Side-chain changes in a minibinder against a MarR family regulator

An arginine on one of the target's helices lies among acidic, polar and aromatic side chains of the starting design, a 93-residue minibinder. The target is a DNA-binding MarR family transcriptional regulator from Actinomycetes.

Target sequence: MLHGMGMPADQRLGMDIKRVEQSLMSAKHLAVRPAGLTVPQYAALFALADNPGISGAALARTCLVTPQAMTVVLKNLEERGLVERSPHPWHRNLLETRLTEAGRMALDLADERAVAIERAIADEFTEGERATLRELLARCEQAIGRAAARQ

Starting binder: SPDNFDDWPDEELLEWTYDELYYAYDMAAENPEENREAMEAAREGMRIIDESGDPGRTAAKAQELHDALRNQPEFLQTVGSLADFVGALERRL

Predicted starting complex, target first:
């Protein structure tokens, strides 16, 4: 009988979420490392392919990293010629970020292996189960947000 | 600590603060009647950065935006980032 500090560990969903996330990150690391990318760098290139000209804060949000972490990623990618940054035409205090051709090539190489992980996850479930899982994860996120807001 | 932004040039801190204000405005505009105060604070913060970049006045508007959004679960990450930027701006005073 687990008799913890108010709620036993086996009843806490946080550990299940953390375990899955850590497994995913470890698998992605192995998948993208041969392309010379870290997982956050791969995530940034992937998001830029879908959102050319995205701002830094929006990119950090999309990649689920802090602004400070994204600054390090972007400086590295720009230094390597994988992305380019330019001022926004209407908001002079924003920088837009876009993939270069080299950045697209690096992304494609990394994604060849990374997409297999996503396919394996998707293939484990029916279409209905995938839809339900997405909905339940969204509800979990909303509940966490409400708890944080109550402080 | 690298998470406190103390090593950032003022210009980079203001750039990222502006970027967060811009993003927050866009999200809040999906429900403008509910988020009128948030949208106004974000717009005013962006204006202050455009005109002067004054850290104290910028921090004040970023704090107003933070407070307007802190009870809305969909803005959890935005609220966290704003808290960090407000702290960093205030430490420049």
């Amino acid at each position: 009988m687990l008799h913890g500090m108010g709620m036993p560990a086996d009843q806490r969903l946080g550990m299940d979420i953390k375990r899955v996330e850590q497994s995913l990150m470890s698998a992605k690391h192995l998948a993208v490392r041969p392309a010379g990318l870290t997982v956050p760098q791969y995530a940034a290139l992937f998001a830029l392919a879908d959102n050319p000209g995205i701002s830094g804060a929006a990119l950090a949000r999309t990649c689920l990293v802090t602004p400070q972490a994204m600054t390090v990623v972007l400086k590295n990618l720009e230094e390597r010629g994988l992305v380019e940054r330019s001022p926004h035409p209407w908001h002079r205090n924003l920088l837009e970020t876009r993939l270069t051709e080299a950045g697209r090539m690096a992304l494609d190489l990394a994604d060849e292996r990374a997409v297999a992980i996503e396919r394996a996850i998707a293939d484990e479930f029916t279409e209905g189960e995938r839809a339900t899982l997405r909905e339940l994860l969204a509800r979990c996120e909303q509940a966490i947000g409400r708890a944080a807001a109550r402080q | 600590s690298p998470d406190n932004f103390d090593d950032w040039p003022d210009e980079e801190l203001l750039e990222w603060t502006y970027d967060e204000l811009y993003y927050a405005y866009d999200m809040a505009a999906e429900n403008p009647e509910e988020n009128r105060e948030a949208m106004e604070a974000a717009r005013e913060g962006m204006r202050i950065i455009d005109e002067s970049g004054d850290p104290g006045r910028t921090a004040a508007k970023a704090q107003e935006l933070h407070d307007a959004l802190r009870n809305q679960p969909e803005f959890l990450q935005t609220v966290g980032s704003l808290a960090d930027f407000v702290g960093a701006l205030e430490r420049r005073l």

All structures and binding outcomes here are computed, and none is measured. Each variant mutates the incumbent, the best binder so far, and is compared with it.

Variant 1. Pro73Ile replaces a loop proline that rests against the target's Gly145 and Arg146. The mutation is predicted to be unfavorable for binding. No reliable pose emerges, so contacts cannot explain the loss, though proline's ring may help hold the loop in shape.

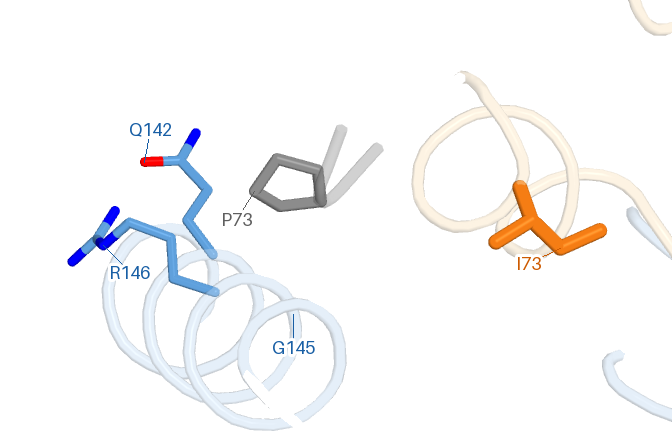
Pro73Ile overlaid on the incumbent's pose, with the old side chain gray, the new one orange and target Gln142, Gly145 and Arg146 blue. Each close-up shows one of several predicted models, with close polar atoms joined by dashes; the discussion ignores those that don't recur across predictions.

Variant 2. Asp50Lys reverses a charge in helix 2, where the aspartate has a backbone hydrogen bond with target Arg92 and also hydrogen-bonds to Asn93. Against the incumbent, the computed outcome is negative for binding. The variant's placement is uncertain, but lysine could plausibly repel the nearby arginine.

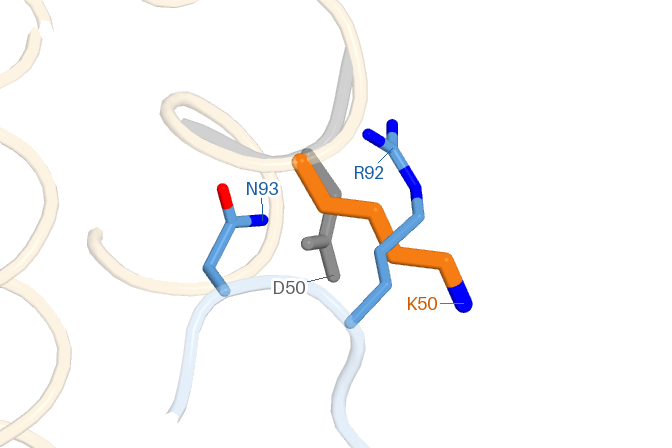
Asp50Lys overlaid on the incumbent's pose, beside target Arg92 and Asn93.

Variant 3. Phe5Tyr, Tyr18Gln and Thr78Trp come together. Phe5 touches target Gln68 from a loop. Tyr18, in helix 1, hydrogen-bonds to target His91 and lies against it, Asn93 and Leu94, while Thr78, in helix 4, hydrogen-bonds to target Arg61. Introduced into this binder, the set is a predicted setback. It yields no dependable pose, and although losing the ring at 18 or adding bulk at 78 could matter, neither is isolated.

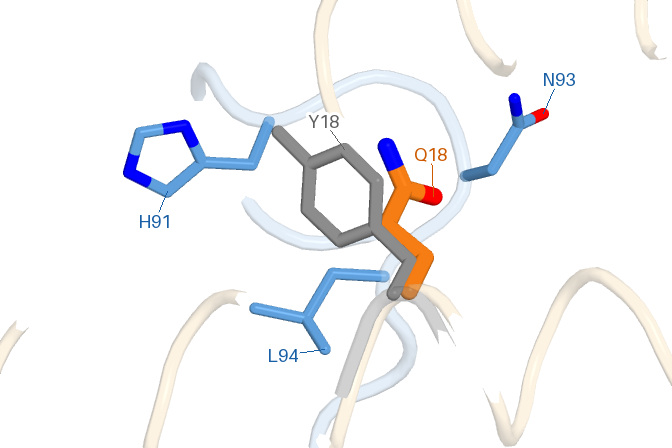
Tyr18Gln with target His91, Asn93 and Leu94.

Variant 4. Pro2Thr and Trp16Gln now accompany Thr78Trp. The loop residue Pro2 has a backbone hydrogen bond with target Gln68, and Trp16, in helix 1, covers target Gly56, Ala57, Pro67, Met70 and Thr71. The mutations compromise predicted affinity. The complex is not modelled with confidence; glutamine may cover that largely nonpolar patch poorly, but the other changes could also be responsible.

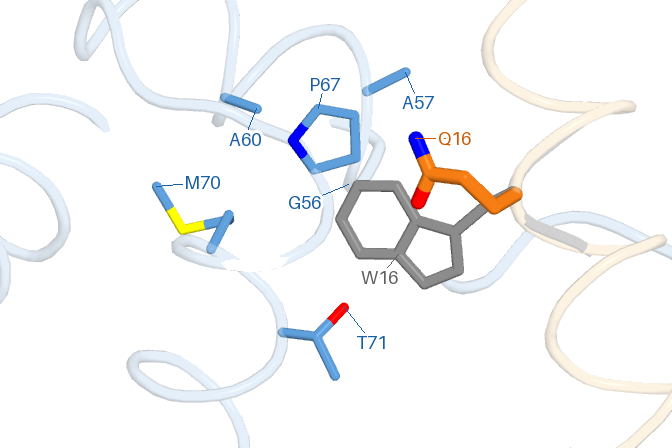
Trp16Gln overlaid on the incumbent's pose, among target Gly56, Ala57, Pro67, Met70 and Thr71.

Variant 5. Here Asp19Tyr is examined. This helix 1 aspartate hydrogen-bonds to target Ser55 and the backbone of Gly56 and Ala57, and touches Leu94. Predicted binding is diminished, and no trustworthy pose results. A carboxylate suits the exposed backbone amides where a target helix begins, and a bulky tyrosine probably cannot take its place.

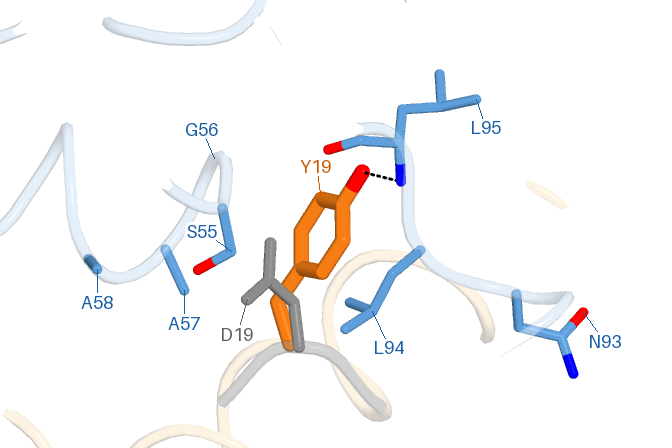
Asp19Tyr near target Ser55, Gly56, Ala57 and Leu94.

Variant 6. Tyr23Asp changes a helix 1 tyrosine that leans on target Arg61. If it goes ahead, the incumbent is predicted to be far outperformed. Asp23 forms a salt bridge with Arg61 and fits against target Ala57 and Ala58. The binder's Glu20 gives up its own bridge to Arg61, while its Met27 gains contact with that arginine. A short acid seems to suit both the space and the charge, and this variant becomes the incumbent.

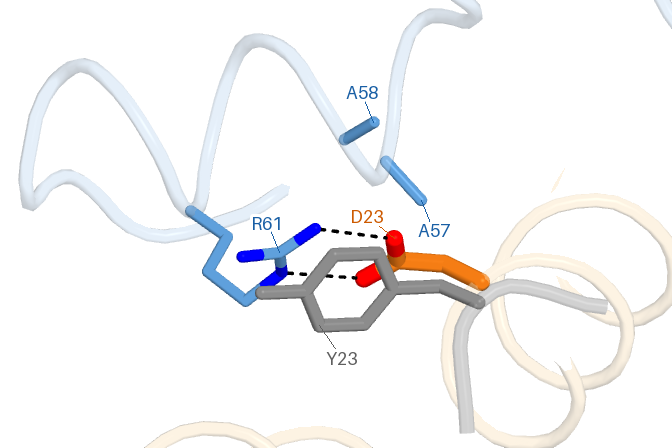
Tyr23Asp with target Ala57, Ala58 and Arg61.

Variant 7. Asp23Leu replaces that salt-bridging aspartate, alongside Gln77Met and Asp84Glu in helix 4. Gln77 touches target Arg61 and hydrogen-bonds to the Val65 backbone, and Asp84 hydrogen-bonds to target Gln68. The combination is neutral for predicted binding, so the incumbent stays. Leu23 contacts target Ala57, Ala58 and Arg61, Met77 meets Arg61 and Leu64, and Glu84 only grazes Gln68. The binder's Met27 leaves Arg61, but Glu20 and Thr78 regain their polar bonds to it, which may offset the losses.

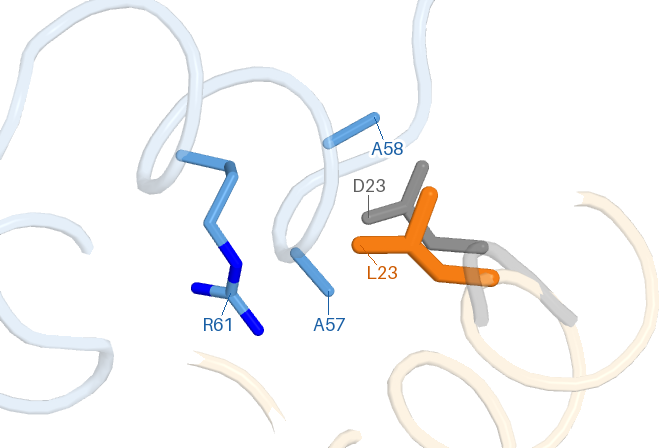
Asp23Leu with target Ala57, Ala58 and Arg61.

Variant 8. Glu15Arg reverses the charge of a helix 1 residue that, in the incumbent, scarcely reaches target Asn93. The computed outcome is positive for binding, and the mutation is kept. Arg15 settles against Asn93, and the binder's Asp50 gains a salt bridge with target Arg92. The longer side chain may help seat this target loop.

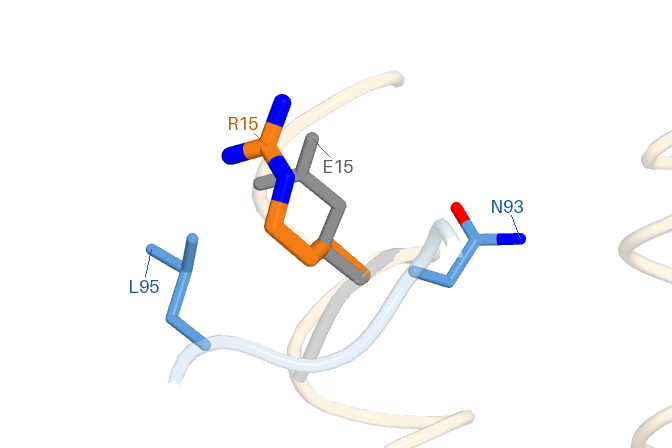
Glu15Arg beside target Asn93 and Leu95.

Variant 9. Phe5Leu trims the loop residue lying against target Gln68. Introduced into this binder, it is a neutral change for modelled binding and is set aside. Leu5 keeps the Gln68 contact, and the binder's Trp16 gains one with target Ala57. An aromatic ring appears unnecessary at position 5.

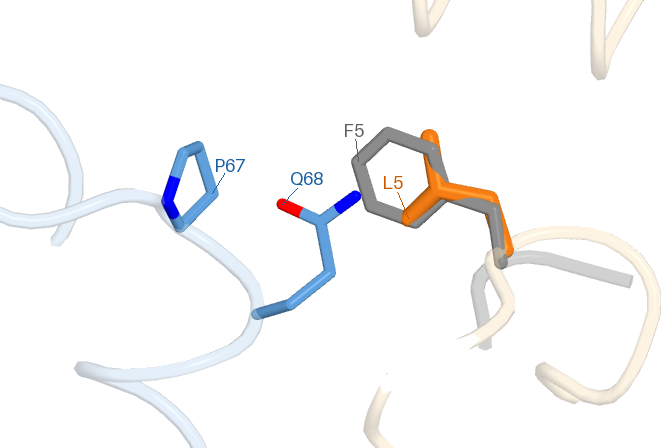
Phe5Leu beside target Pro67 and Gln68.

Variant 10. Pro2Glu alters a proline that now touches target Val72. The mutation compromises predicted affinity. Glu2 merely brushes target Gln68, and the binder loses both the Asp50 bridge to Arg92 and the Gln77 contact with Arg61. A flexible, charged residue is probably a poorer neighbor for valine than proline is.

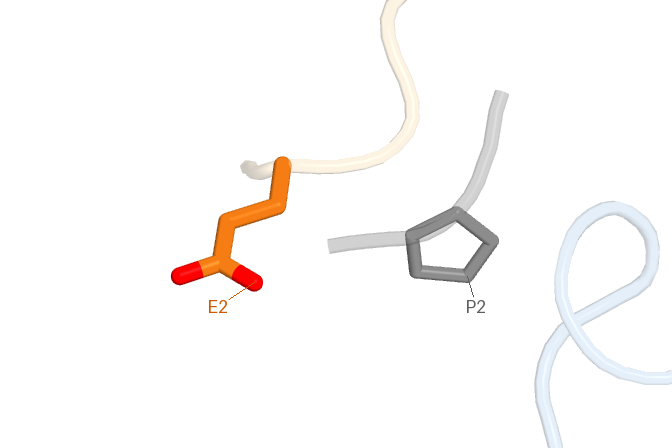
Pro2Glu with the incumbent overlaid on the new pose and no target residue near enough to draw.

Variant 11. Here Phe5Leu, Tyr18Leu and Pro73Ser are examined together. On the target, Phe5 meets Gln68, Tyr18 the His91 loop, and Pro73 both Gly145 and Arg146. Predicted binding is greatly diminished, with no credible pose to inspect. Since Phe5Leu alone is neutral, suspicion falls on Tyr18Leu, Pro73Ser or both.

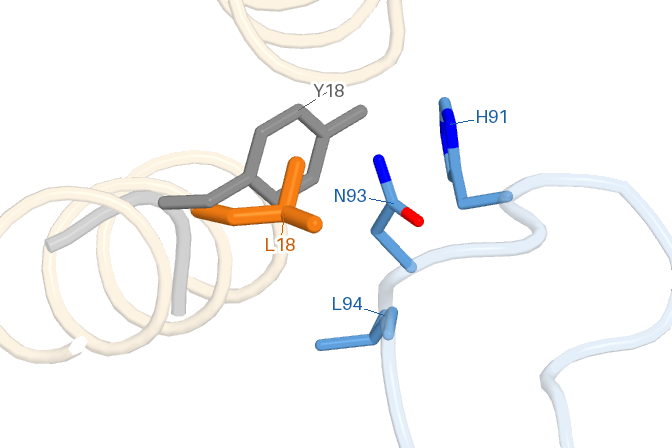
Tyr18Leu with target His91, Asn93 and Leu94.

Variant 12. Asp19Asn swaps an amide for the carboxylate bonded to target Ser55, Gly56 and Ala57. If it goes ahead, the incumbent is expected to remain much the better binder. Asn19 hydrogen-bonds to the backbone of target Gly56 and Asn93, but no longer to Ser55 or Ala57. The binder's Glu20 and Asp23 also lose Ala57, and Asp50 loses its Arg92 bridge. With size nearly unchanged, the likely cause is the missing charge and acceptor oxygen.

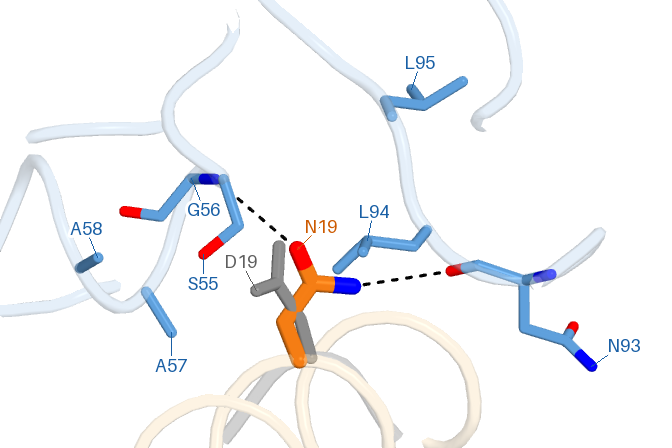
Asp19Asn among target Ser55, Gly56, Ala57, Asn93 and Leu94.

Variant 13. Asp3Glu, Phe5Leu and Glu20Ile are combined. The loop residue Asp3 skims target Gln68 and Val72, Phe5 rests on Gln68, and Glu20 touches target Ala57 from helix 1. The set is favorable for predicted binding, and all three are carried forward. Glu3 hardly meets the target, Leu5 keeps Gln68, Ile20 spans Ala57 and Pro67, and the binder's Trp16 gains Ala57. Isoleucine's nonpolar packing is a plausible reason, though no variant isolates it.

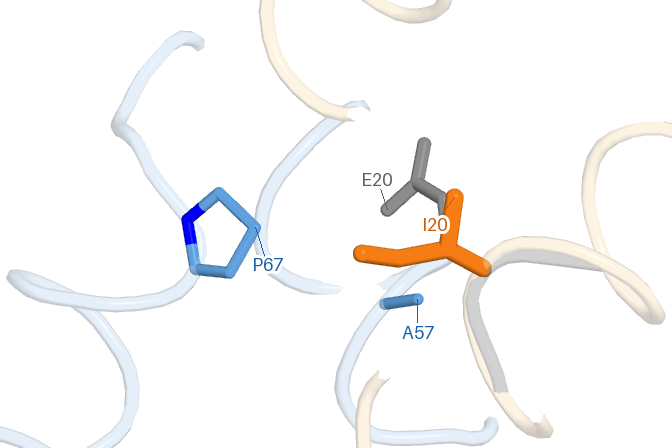
Glu20Ile with target Ala57 and Pro67.

Variant 14. Trp16His puts a smaller ring over target Gly56, Ala57, Pro67, Met70 and Thr71. Against the incumbent, the computed outcome is negative for binding. His16 makes only a hydrogen bond to Thr71, and the binder's Asp19 no longer packs against target Ser55. That bond apparently cannot replace the indole's broad coverage.

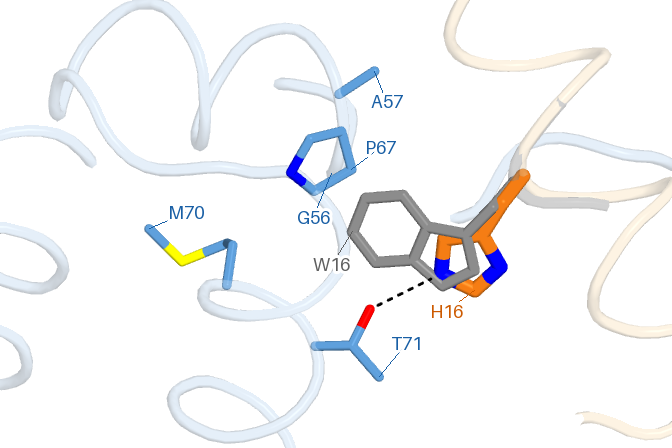
Trp16His among target Gly56, Ala57, Pro67, Met70 and Thr71.

Variant 15. Asp19Leu, Tyr22Trp and Phe85Tyr change the aspartate bonded to target Ser55, Gly56 and Ala57, a helix 1 tyrosine on target His91 and Leu94, and a helix 4 phenylalanine on target Pro67. In this binder, they are a large predicted setback. Trp22 and Tyr85 keep those partners, but Leu19 retains only Leu94. The binder's Tyr18 loses His91 and Trp16 loses Ala57, while Asp23 adds packing against Arg61. The missing Asp19 hydrogen bonds are the likeliest cause, given variants 5 and 12, although the other mutations may contribute.

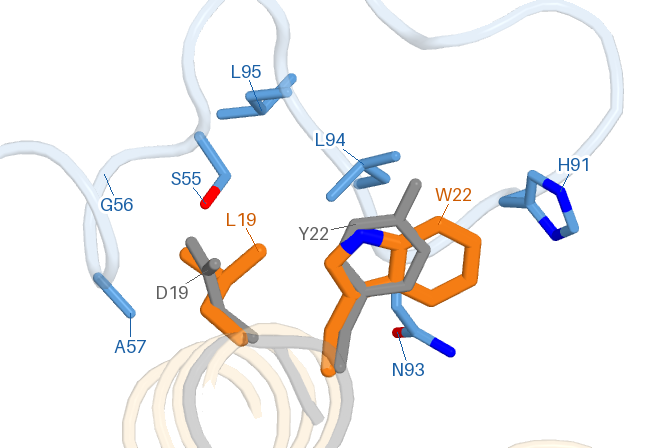
Asp19Leu and Tyr22Trp near target Ser55, Gly56, Ala57, His91 and Leu94.

The best design overall is variant 13, which carries Asp3Glu, Phe5Leu, Glu15Arg, Glu20Ile and Tyr23Asp and is predicted to bind far better than the start.

Final binder: SPENLDDWPDEELLRWTYDILYDAYDMAAENPEENREAMEAAREGMRIIDESGDPGRTAAKAQELHDALRNQPEFLQTVGSLADFVGALERRL

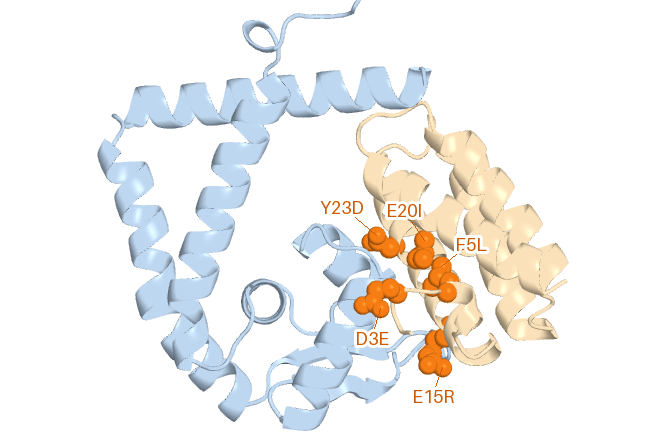
The final complex, with the target pale blue, the binder pale orange and side chains that differ from the start as orange spheres.

The predictions favor an interface carried by the binder's helix 1: aspartate at 19 for the start of the target helix at Gly56, tryptophan at 16 for the adjoining nonpolar patch, and arginine over glutamate at 15, beside target Asn93. At 23, facing target Arg61, they strongly prefer aspartate to tyrosine, though leucine is tolerated in a combination where Glu20 supplies the salt bridge. Isoleucine at 20 and tyrosine at 18 have support only from grouped mutations.

Outside that helix, they favor prolines at 2 and 73 and aspartate over lysine at 50, and accept leucine or phenylalanine at 5. The changes to avoid are a smaller polar residue at 16, a positive charge at 50 and, above all, loss of the carboxylate at 19.